# Substitutions in a nanobody directed at RluA

The target was RluA, a dual-specificity pseudouridine synthase that converts uridine to pseudouridine in RNA. The site consisted mostly of loops, with basic side chains set among aromatic and aliphatic ones.

Target sequence: MNNPSPPKFVYRPPMEPYLEVLHVDQDILVVNKPSGLLSVPGKAAEHADCVEQRAQEQFPDARIVHRLDLDTSGVFVLAMNREAHRHLGLQFERRKTSKTYVARVSGVPVTEKGRVTLPLRCDWPNRPKQMVCFEHGKAAHTDWQVMEHDLKTAKLRLIPITGRSHQLRVHLLAIGHPILGDRFYAQGDALTASDRLLLHAQTLTLHHPSNGERVTFTVPCPF

Starting nanobody: QVQLVESGGGLVQAGGSLRLSCAASGSTDGLNPMGWYRQAPGKQRDFLAVIDDDGDTEYADSVKGRFTISRDNAKNTAYLQMNSLKVEDTAVYYCAATLRFNPDDLYWGQGTQVTVSS

A model of the two together, with the target as the first chain:
């Protein structure tokens, strides 16, 4: 369990496509967030470019209801009005959404599926990194299964039951299978195997704010 | 755009108590967590305590049992109750906070001086 400093970081988010819209109606906007674009503005002036800002340029009433990590790609939903914002916000807060992710990890798990229930908290001396902590961590739960593998790596389907910061990344590290390209948690060959974090938010299922109907949005994994 | 303003610092005799407040204003939707750090002259800024919006707390070992962090979510205000103060607690105390959707950035207050006399 080494704690490497991430490589020197220069923020150069993808510019094309500027905003990939998957769905828009009166209540929700669904986009495909690329790896390397922030969900919300960062503190530094050069970190103002983000999904929220790009969405608001075309859709002024769009509002954030959840986040993906900087380097995670995939399905990302915004609310288009105040009532939808409240409705969706409660869904995320009460874990009424269902999500699947895809990751490519170092090594091949010895079983075809598993469950990780290790509690997590922020590693305050090394923030923003997160860590397993039985004494003070909050409950966290990730289900996983192998989709395919080669001799050295595996593609996993991931179902986070809880949504703790860096949960998928830390849980996979904890079972000995760090995600390829993870600048915080991977080392050596696992870190250098990819120029990006190989983590993708593939599906999001939610209740539509206007009628309560369950809807699923999917972005195929690009790796 | 989050502004954090500390208050409640001052001069206190060793063994005494102070209560610090940190009021947040501006774009404060989803402040989580809020915390306290301190910096003595010539020293690095040290973590003291943190509290999330559910009330869960964590403390540095050096202040456990003497300091208590709390928050009032309706007022976007965090508090640090400091009891049994020692001369080595003399420092500038800083409030810190993150936004729920931007946990990688830490916002700081301007600081409030606490001086503990023997």
């Amino acid at each position: 369990m080494n704690n490497p400093s991430p490589p020197k970081f220069v923020y150069r988010p993808p510019m094309e496509p500027y905003l990939e819209v998957l769905h828009v109606d009166q209540d929700i906007l669904v986009v495909n967030k690329p790896s390397g674009l922030l969900s919300v503005p960062g503190k530094a002036a050069e970190h103002a470019d983000c999904v929220e800002q790009r969405a608001q340029e075309q859709f002024p009433d769009a509002r954030i209801v959840h986040r993906l990590d900087l380097d995670t790609s995939g399905v990302f939903v915004l609310a288009m009005n105040r009532e939808a914002h409240r409705h969706l916000g409660l869904q995320f807060e009460r874990r009424k959404t269902s999500k699947t992710y895809v990751a490519r990890v170092s090594g091949v798990p010895v079983t075809e599926k598993g469950r990780v229930t290790l509690p997590l908290r922020c590693d305050w001396p090394n923030r923003p990194k997160q860590m397993v902590c039985f004494e003070h961590g909050k409950a966290a739960h990730t289900d996983w299964q192998v989709m395919e593998h080669d001799l050295k790596t595996a593609k996993l389907r991931l179902i986070p039951i809880t949504g703790r910061s860096h949960q998928l990344r830390v849980h996979l590290l904890a079972i000995g299978h760090p995600i390829l390209g993870d600048r915080f948690y991977a080392q050596g060959d696992a870190l250098t195997a990819s120029d990006r974090l190989l983590l993708h938010a593939q599906t999001l299922t939610l209740h539509h704010p206007s009628n309560g109907e369950r809807v699923t949005f999917t972005v195929p994994c690009p790796f | 755009q989050v502004q954090l303003v500390e208050s409640g610092g001052g001069l206190v005799q060793a063994g005494g108590s102070l209560r610090l407040s940190c009021a947040a204003s501006g774009s404060t939707d989803g402040l989580n967590p809020m915390g306290w750090y301190r910096q003595a002259p010539g020293k690095q800024r040290d973590f003291l305590a943190v509290i999330d919006d559910d009330g869960d707390t964590e403390y540095a070992d050096s202040v456990k049992g003497r300091f208590t962090i709390s928050r009032d979510n309706a007022k976007n205000t965090a508090y640090l109750q400091m009891n049994s103060l020692k001369v080595e607690d003399t420092a500038v105390y800083y409030c810190a906070a993150t936004l729920r959707f931007n946990p990688d950035d830490l916002y700081w207050g301007q600081g409030t001086q606490v001086t503990v006399s023997s």

All structures and outcomes here were computed from predicted interfaces, not measured. Numbering runs sequentially along each chain and follows no antibody scheme.

At the start, binder Pro33, Phe47 and Val50 surrounded target Trp124, while CDR2 acids paired with target Arg121 and Lys138. In CDR3, Phe101 lay against target Val40 and Ile64 through Arg67, and its neighbours reached target Lys43 and Arg127.

## 1. Leucine 106 to tyrosine

Predicted binding for this CDR3 variant was weaker than for the starting design, which was kept. Binder Leu106 had rested against target Arg127 and made a backbone hydrogen bond to Lys43. The variant could not be placed reliably, so no new contacts explained the loss.

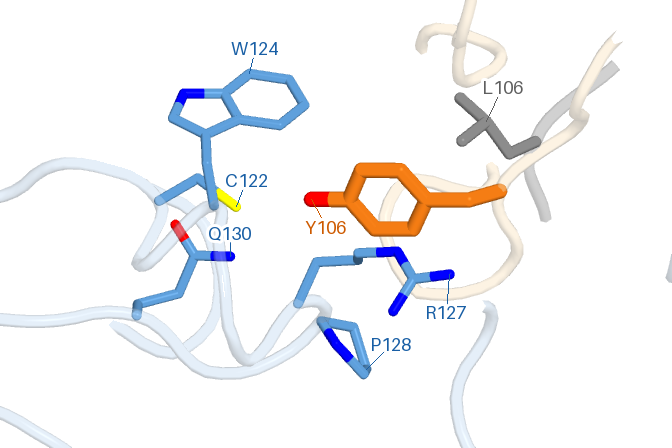
Leucine 106 (gray) to tyrosine (orange), with target residues including Trp124 and Arg127 in blue. Throughout, dashed lines are the polar contacts of just the one model drawn; some don't hold up in repeat predictions, and the text doesn't count them.

## 2. Proline 33 to alanine

This CDR1 substitution gave a predicted gain in binding and was carried forward. Alanine touched target Trp124 as proline had, and binder Asp54 gained a salt bridge to target Lys138. Removing the rigid ring may have let the neighbouring loops settle differently.

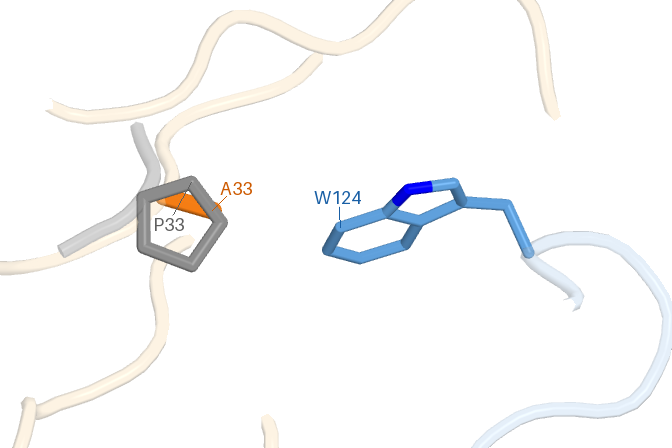
Proline 33 to alanine, with target Trp124.

## 3. Glutamate 58 to aspartate, arginine 100 to lysine, leucine 106 to glutamate

Together these substitutions were predicted to impair binding, and they were dropped. In CDR2, the shorter Asp58 kept the salt bridge to target Arg121 but no longer packed against it. In CDR3, residue 100 still only grazed target Arg67, while Glu106 added a salt bridge to target Arg127.

Binder Tyr37 also gained a hydrogen bond to the backbone of target Trp124, and binder Phe101 gained packing on target Arg67. Lost packing at 58, or the cost of partly burying a charge at 106, may have outweighed these additions.

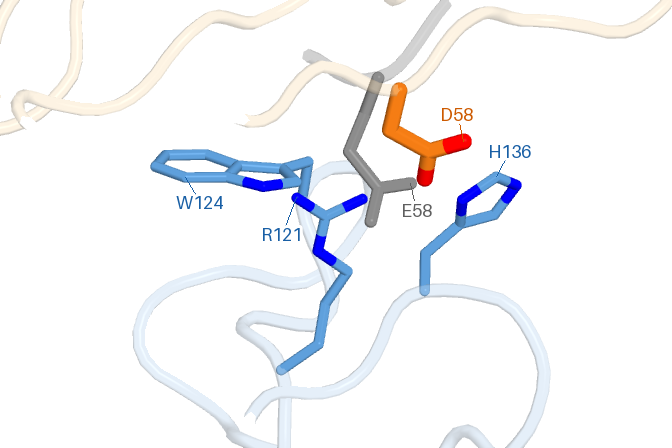
Glutamate 58 to aspartate, with target Arg121, Trp124 and His136.

## 4. Valine 50 to asparagine, threonine 98 to lysine, leucine 106 to tyrosine

According to the model, this combination greatly diminished binding, and it was discarded. Binder Val50 in CDR2 and Thr98 in CDR3 had both leaned on target Trp124, and no dependable complex emerged for the variant. An amide and a long cation may have suited the indole poorly, although Tyr106 had already been unfavourable alone.

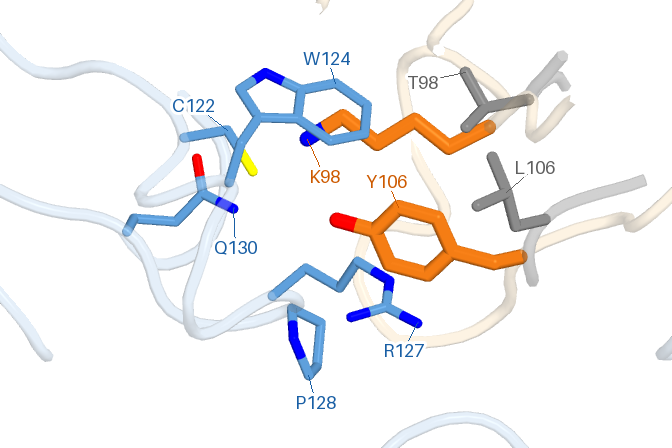
Leucine 106 to tyrosine and threonine 98 to lysine, with target Trp124, Arg127 and their neighbours.

## 5. Aspartate 56 to glutamine, arginine 100 to tyrosine, proline 103 to tyrosine

This variant was modelled as a far worse binder than the best design so far and was set aside. Its position on the target was uncertain. Glutamine removed the charge through which CDR2 Asp56 had paired with target Lys138. In CDR3, Arg100 had brushed target Arg67 and Pro103 had sat against it, so two bulky rings may have crowded that region.

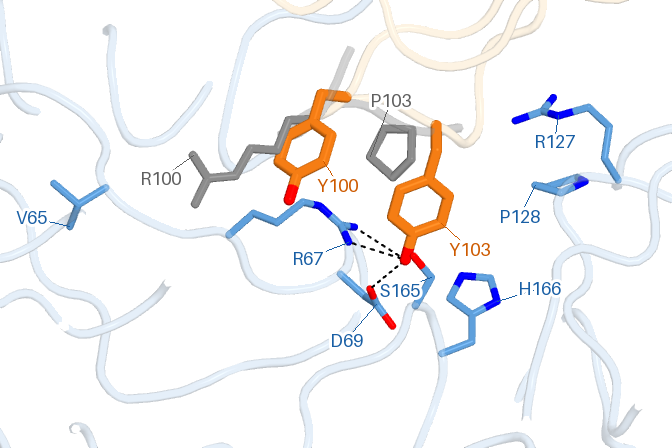
Proline 103 and arginine 100 to tyrosine, with target residues including Arg67 and Arg127.

## 6. Valine 50 to leucine, aspartate 54 to glutamate, threonine 98 to tyrosine

For this binder, these substitutions severely hindered predicted binding, and none was kept. No trustworthy arrangement was found. All three side chains grew, two where the binder had met target Trp124 and one where Asp54 had paired with target Lys138. That suggested limited room, without showing at which position.

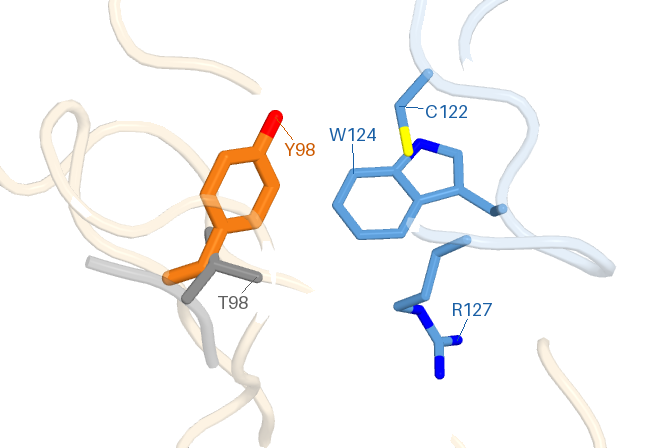
Threonine 98 to tyrosine, with target Cys122, Trp124 and Arg127.

## 7. Threonine 98 to phenylalanine, arginine 100 to lysine, phenylalanine 101 to leucine

Computed binding was far weaker than that of the best design so far, which stayed in place. The new contacts could not be established. Phe98 may have crowded target Trp124, and Leu101 lacked the flat ring that had covered target Val40, Ile64, Val65 and His66. Binder Arg100 had made little contact, so its replacement seemed a less likely cause.

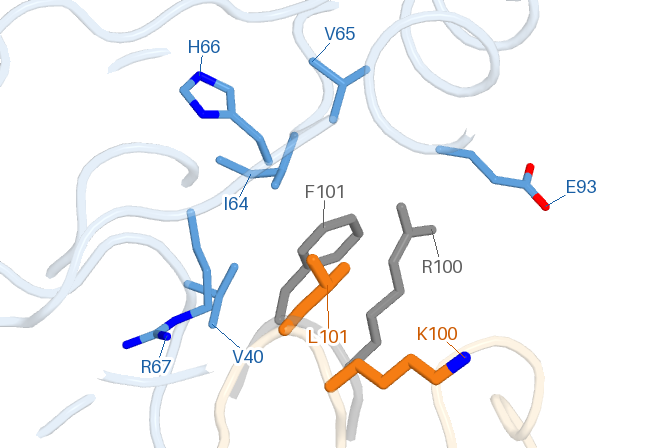
Phenylalanine 101 to leucine and arginine 100 to lysine, with target residues including Val40 and Ile64 through Arg67.

## 8. Glutamate 58 to tyrosine, arginine 100 to lysine, aspartate 104 to asparagine

The result was a predicted gain over the best design so far, and all three substitutions were carried forward. Binder Tyr58 traded the salt bridge to target Arg121 for a hydrogen bond and extended its packing from Arg121 to Trp124 and His136.

In CDR3, Lys100 remained at the fringe of target Arg67, and Asn104 kept aspartate's contacts with target Arg127 and Pro128. The broad tyrosine ring was the likeliest contributor, though it was not tested alone.

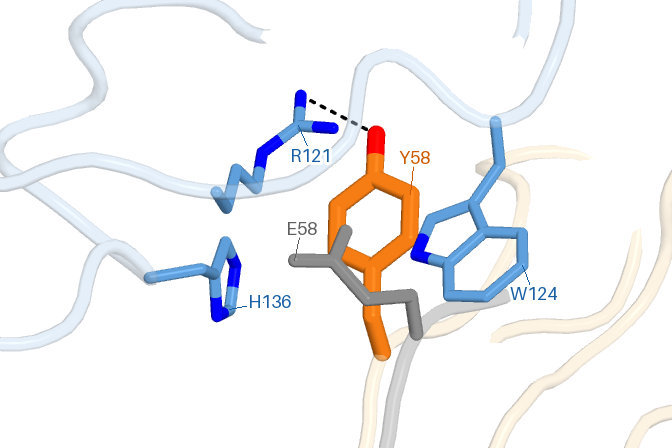
Glutamate 58 to tyrosine, with target Arg121, Trp124 and His136.

## 9. Leucine 106 to asparagine

This substitution was expected to impair binding and was not retained. Asn106 preserved leucine's contacts and added a hydrogen bond to target Arg127, but binder Asn104 lost its backbone hydrogen bond to the same residue. Leucine's nonpolar surface may have better matched the aliphatic stem of the arginine.

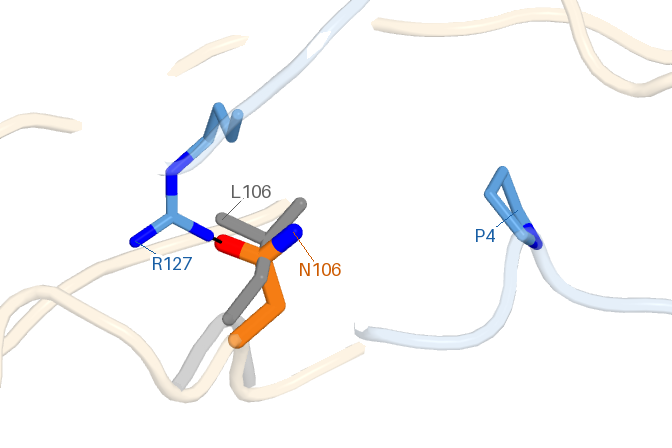
Leucine 106 to asparagine, with target Pro4 and Arg127.

## 10. Asparagine 32 to aspartate, aspartate 53 to asparagine, proline 103 to alanine

By the model's account, this set likely enhanced binding, and the variant became the best design so far. Residues 32 in CDR1 and 53 in CDR2 had no persistent target contact before or after. Ala103 gave up proline's packing on target Arg67 but held the backbone hydrogen bond to Arg127.

Binder Phe47 now reached target Pro125, binder Phe101 gained a backbone hydrogen bond to target Arg67, and binder Asn102 lost its packing on target Val40. A more pliable CDR3 was one possible cause, but the relocated charge could also have mattered.

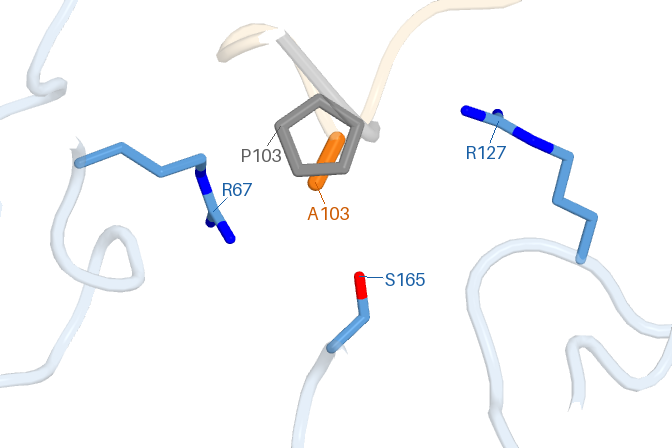
Proline 103 to alanine, with target Arg67, Arg127 and Ser165.

## 11. Aspartate 54 to arginine, tyrosine 58 to serine, threonine 98 to arginine

The variant was predicted to be a much poorer binder than the best design so far and was dropped. With no reliable complex, the causes could only be inferred. Arg54 put a positive charge where an acid had paired with target Lys138, Ser58 removed the ring that had met target Arg121 and His136, and Arg98 added bulk beside target Trp124.

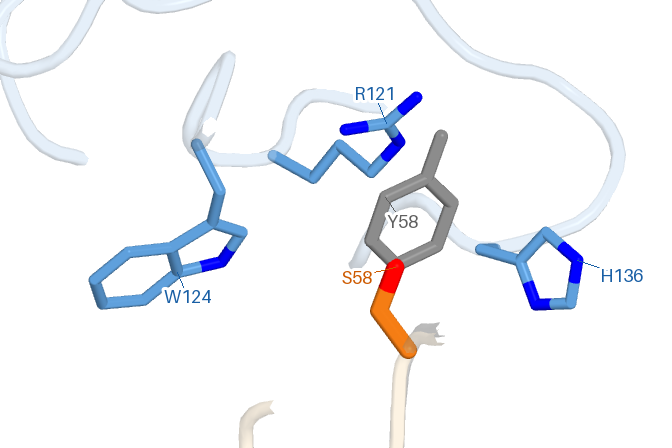
Tyrosine 58 to serine, laid onto the earlier design's pose, with target Arg121, Trp124 and His136.

## 12. Leucine 106 to tyrosine

On the updated binder, this substitution again hindered predicted binding, so leucine stayed. This time Tyr106 could be placed, touching target Pro4, Trp124 and Arg127 and keeping the backbone hydrogen bond to Lys43.

Binder Thr98 shifted from target Trp124 to Arg127. Binder Tyr37 and Asn102 gained hydrogen bonds, while Phe101 and Asn104 lost theirs to target Arg67 and Arg127, respectively. Accommodating the ring apparently cost more than its added contacts returned.

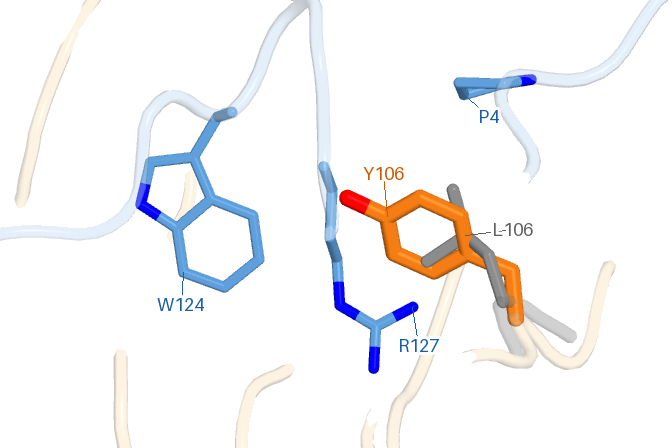
Leucine 106 to tyrosine, with target Pro4, Trp124 and Arg127.

## 13. Alanine 33 to serine, aspartate 54 to serine, tyrosine 58 to glutamate

Modelled binding was weaker than that of the best design so far, and the variant was set aside. Ser33 still touched target Trp124, but Ser54 lost the salt bridge to target Lys138. Glu58 restored the ion pair with target Arg121 while giving up His136. These losses plausibly outweighed a new backbone hydrogen bond between binder Asn102 and target Arg127.

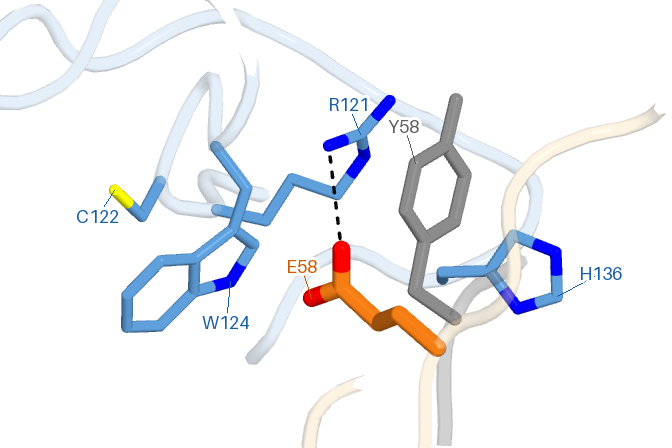
Tyrosine 58 to glutamate, with target Arg121, Cys122, Trp124 and His136.

## 14. Asparagine 104 to lysine

Predicted binding came out about level with the best design so far, so the substitution was not adopted. Lys104 reached target Leu38 and His47, hydrogen bonding to the latter, and kept the backbone bond to Arg127. Binder Phe101 lost its backbone bond to target Arg67. That loss, or placing a charge near nonpolar residues, may have cancelled the benefit.

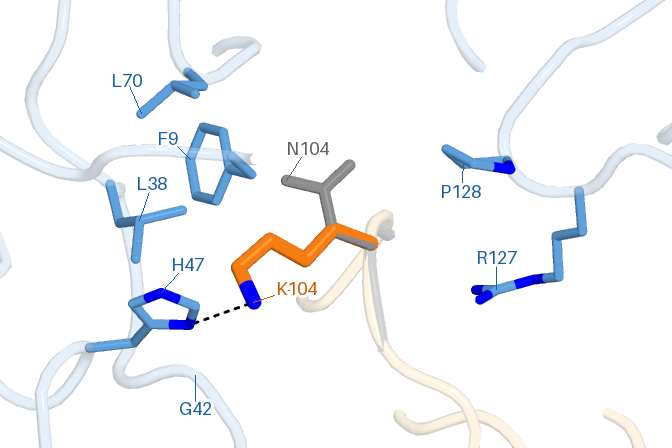
Asparagine 104 to lysine, with target residues including Leu38, His47 and Arg127.

## 15. Asparagine 104 to tryptophan

This substitution was predicted to improve binding and was kept. Trp104 retained the backbone hydrogen bond to target Arg127 and nestled against Phe9, Leu70, Pro128 and Phe184. Binder Thr98 and Asn102 gained contacts with target Arg127, while binder Phe101 again lost its backbone bond to target Arg67. The large indole probably covered a hydrophobic patch that aspartate, asparagine and lysine could not fill.

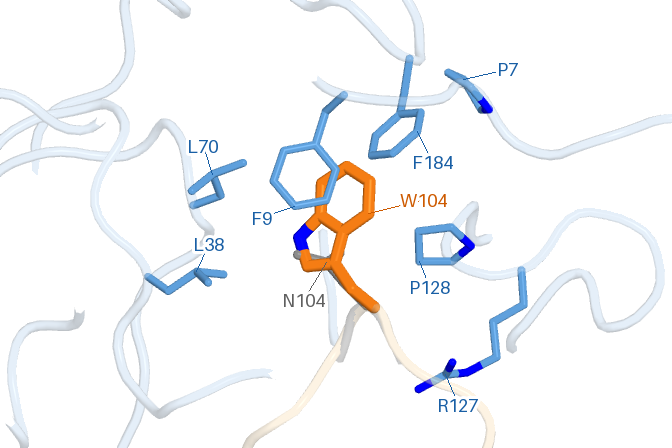
Asparagine 104 to tryptophan, with target residues including Phe9, Leu70, Pro128 and Phe184.

## The final design and what the target favoured

Variant 15 was the best overall, with a confidently modelled interface and far better predicted binding than the start. It differed by Asp32, Ala33, Asn53, Tyr58, Lys100, Ala103 and Trp104.

Final nanobody: QVQLVESGGGLVQAGGSLRLSCAASGSTDGLDAMGWYRQAPGKQRDFLAVIDNDGDTYYADSVKGRFTISRDNAKNTAYLQMNSLKVEDTAVYYCAATLKFNAWDLYWGQGTQVTVSS

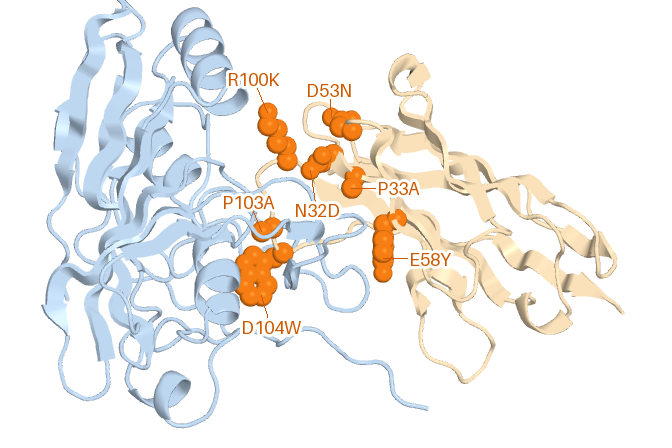
The final complex, with the target pale blue, the binder pale orange and side chains that differ from the start as orange spheres.

The predictions favoured aromatic binder residues at three places: Trp104 on the hydrophobic patch around target Phe9 and Phe184, Tyr58 against target Arg121 and His136, and Phe101 across target Val40 and Ile64 through Arg67. Only Trp104 was tested in isolation.

Around target Trp124, they favoured compact side chains at binder positions 33, 50 and 98, alongside framework Phe47. Binder aspartates 52, 54 and 56 complemented target Lys138, while CDR3 held target Lys43 and Arg127 through backbone hydrogen bonds and packing. At binder position 106, leucine was preferred to tyrosine or asparagine, even when those added contacts.

The predictions argued against enlarging binder Thr98, removing the acids at 54 or 56, or shrinking residues 58 and 101, although each of these cautions rested on variants with several substitutions.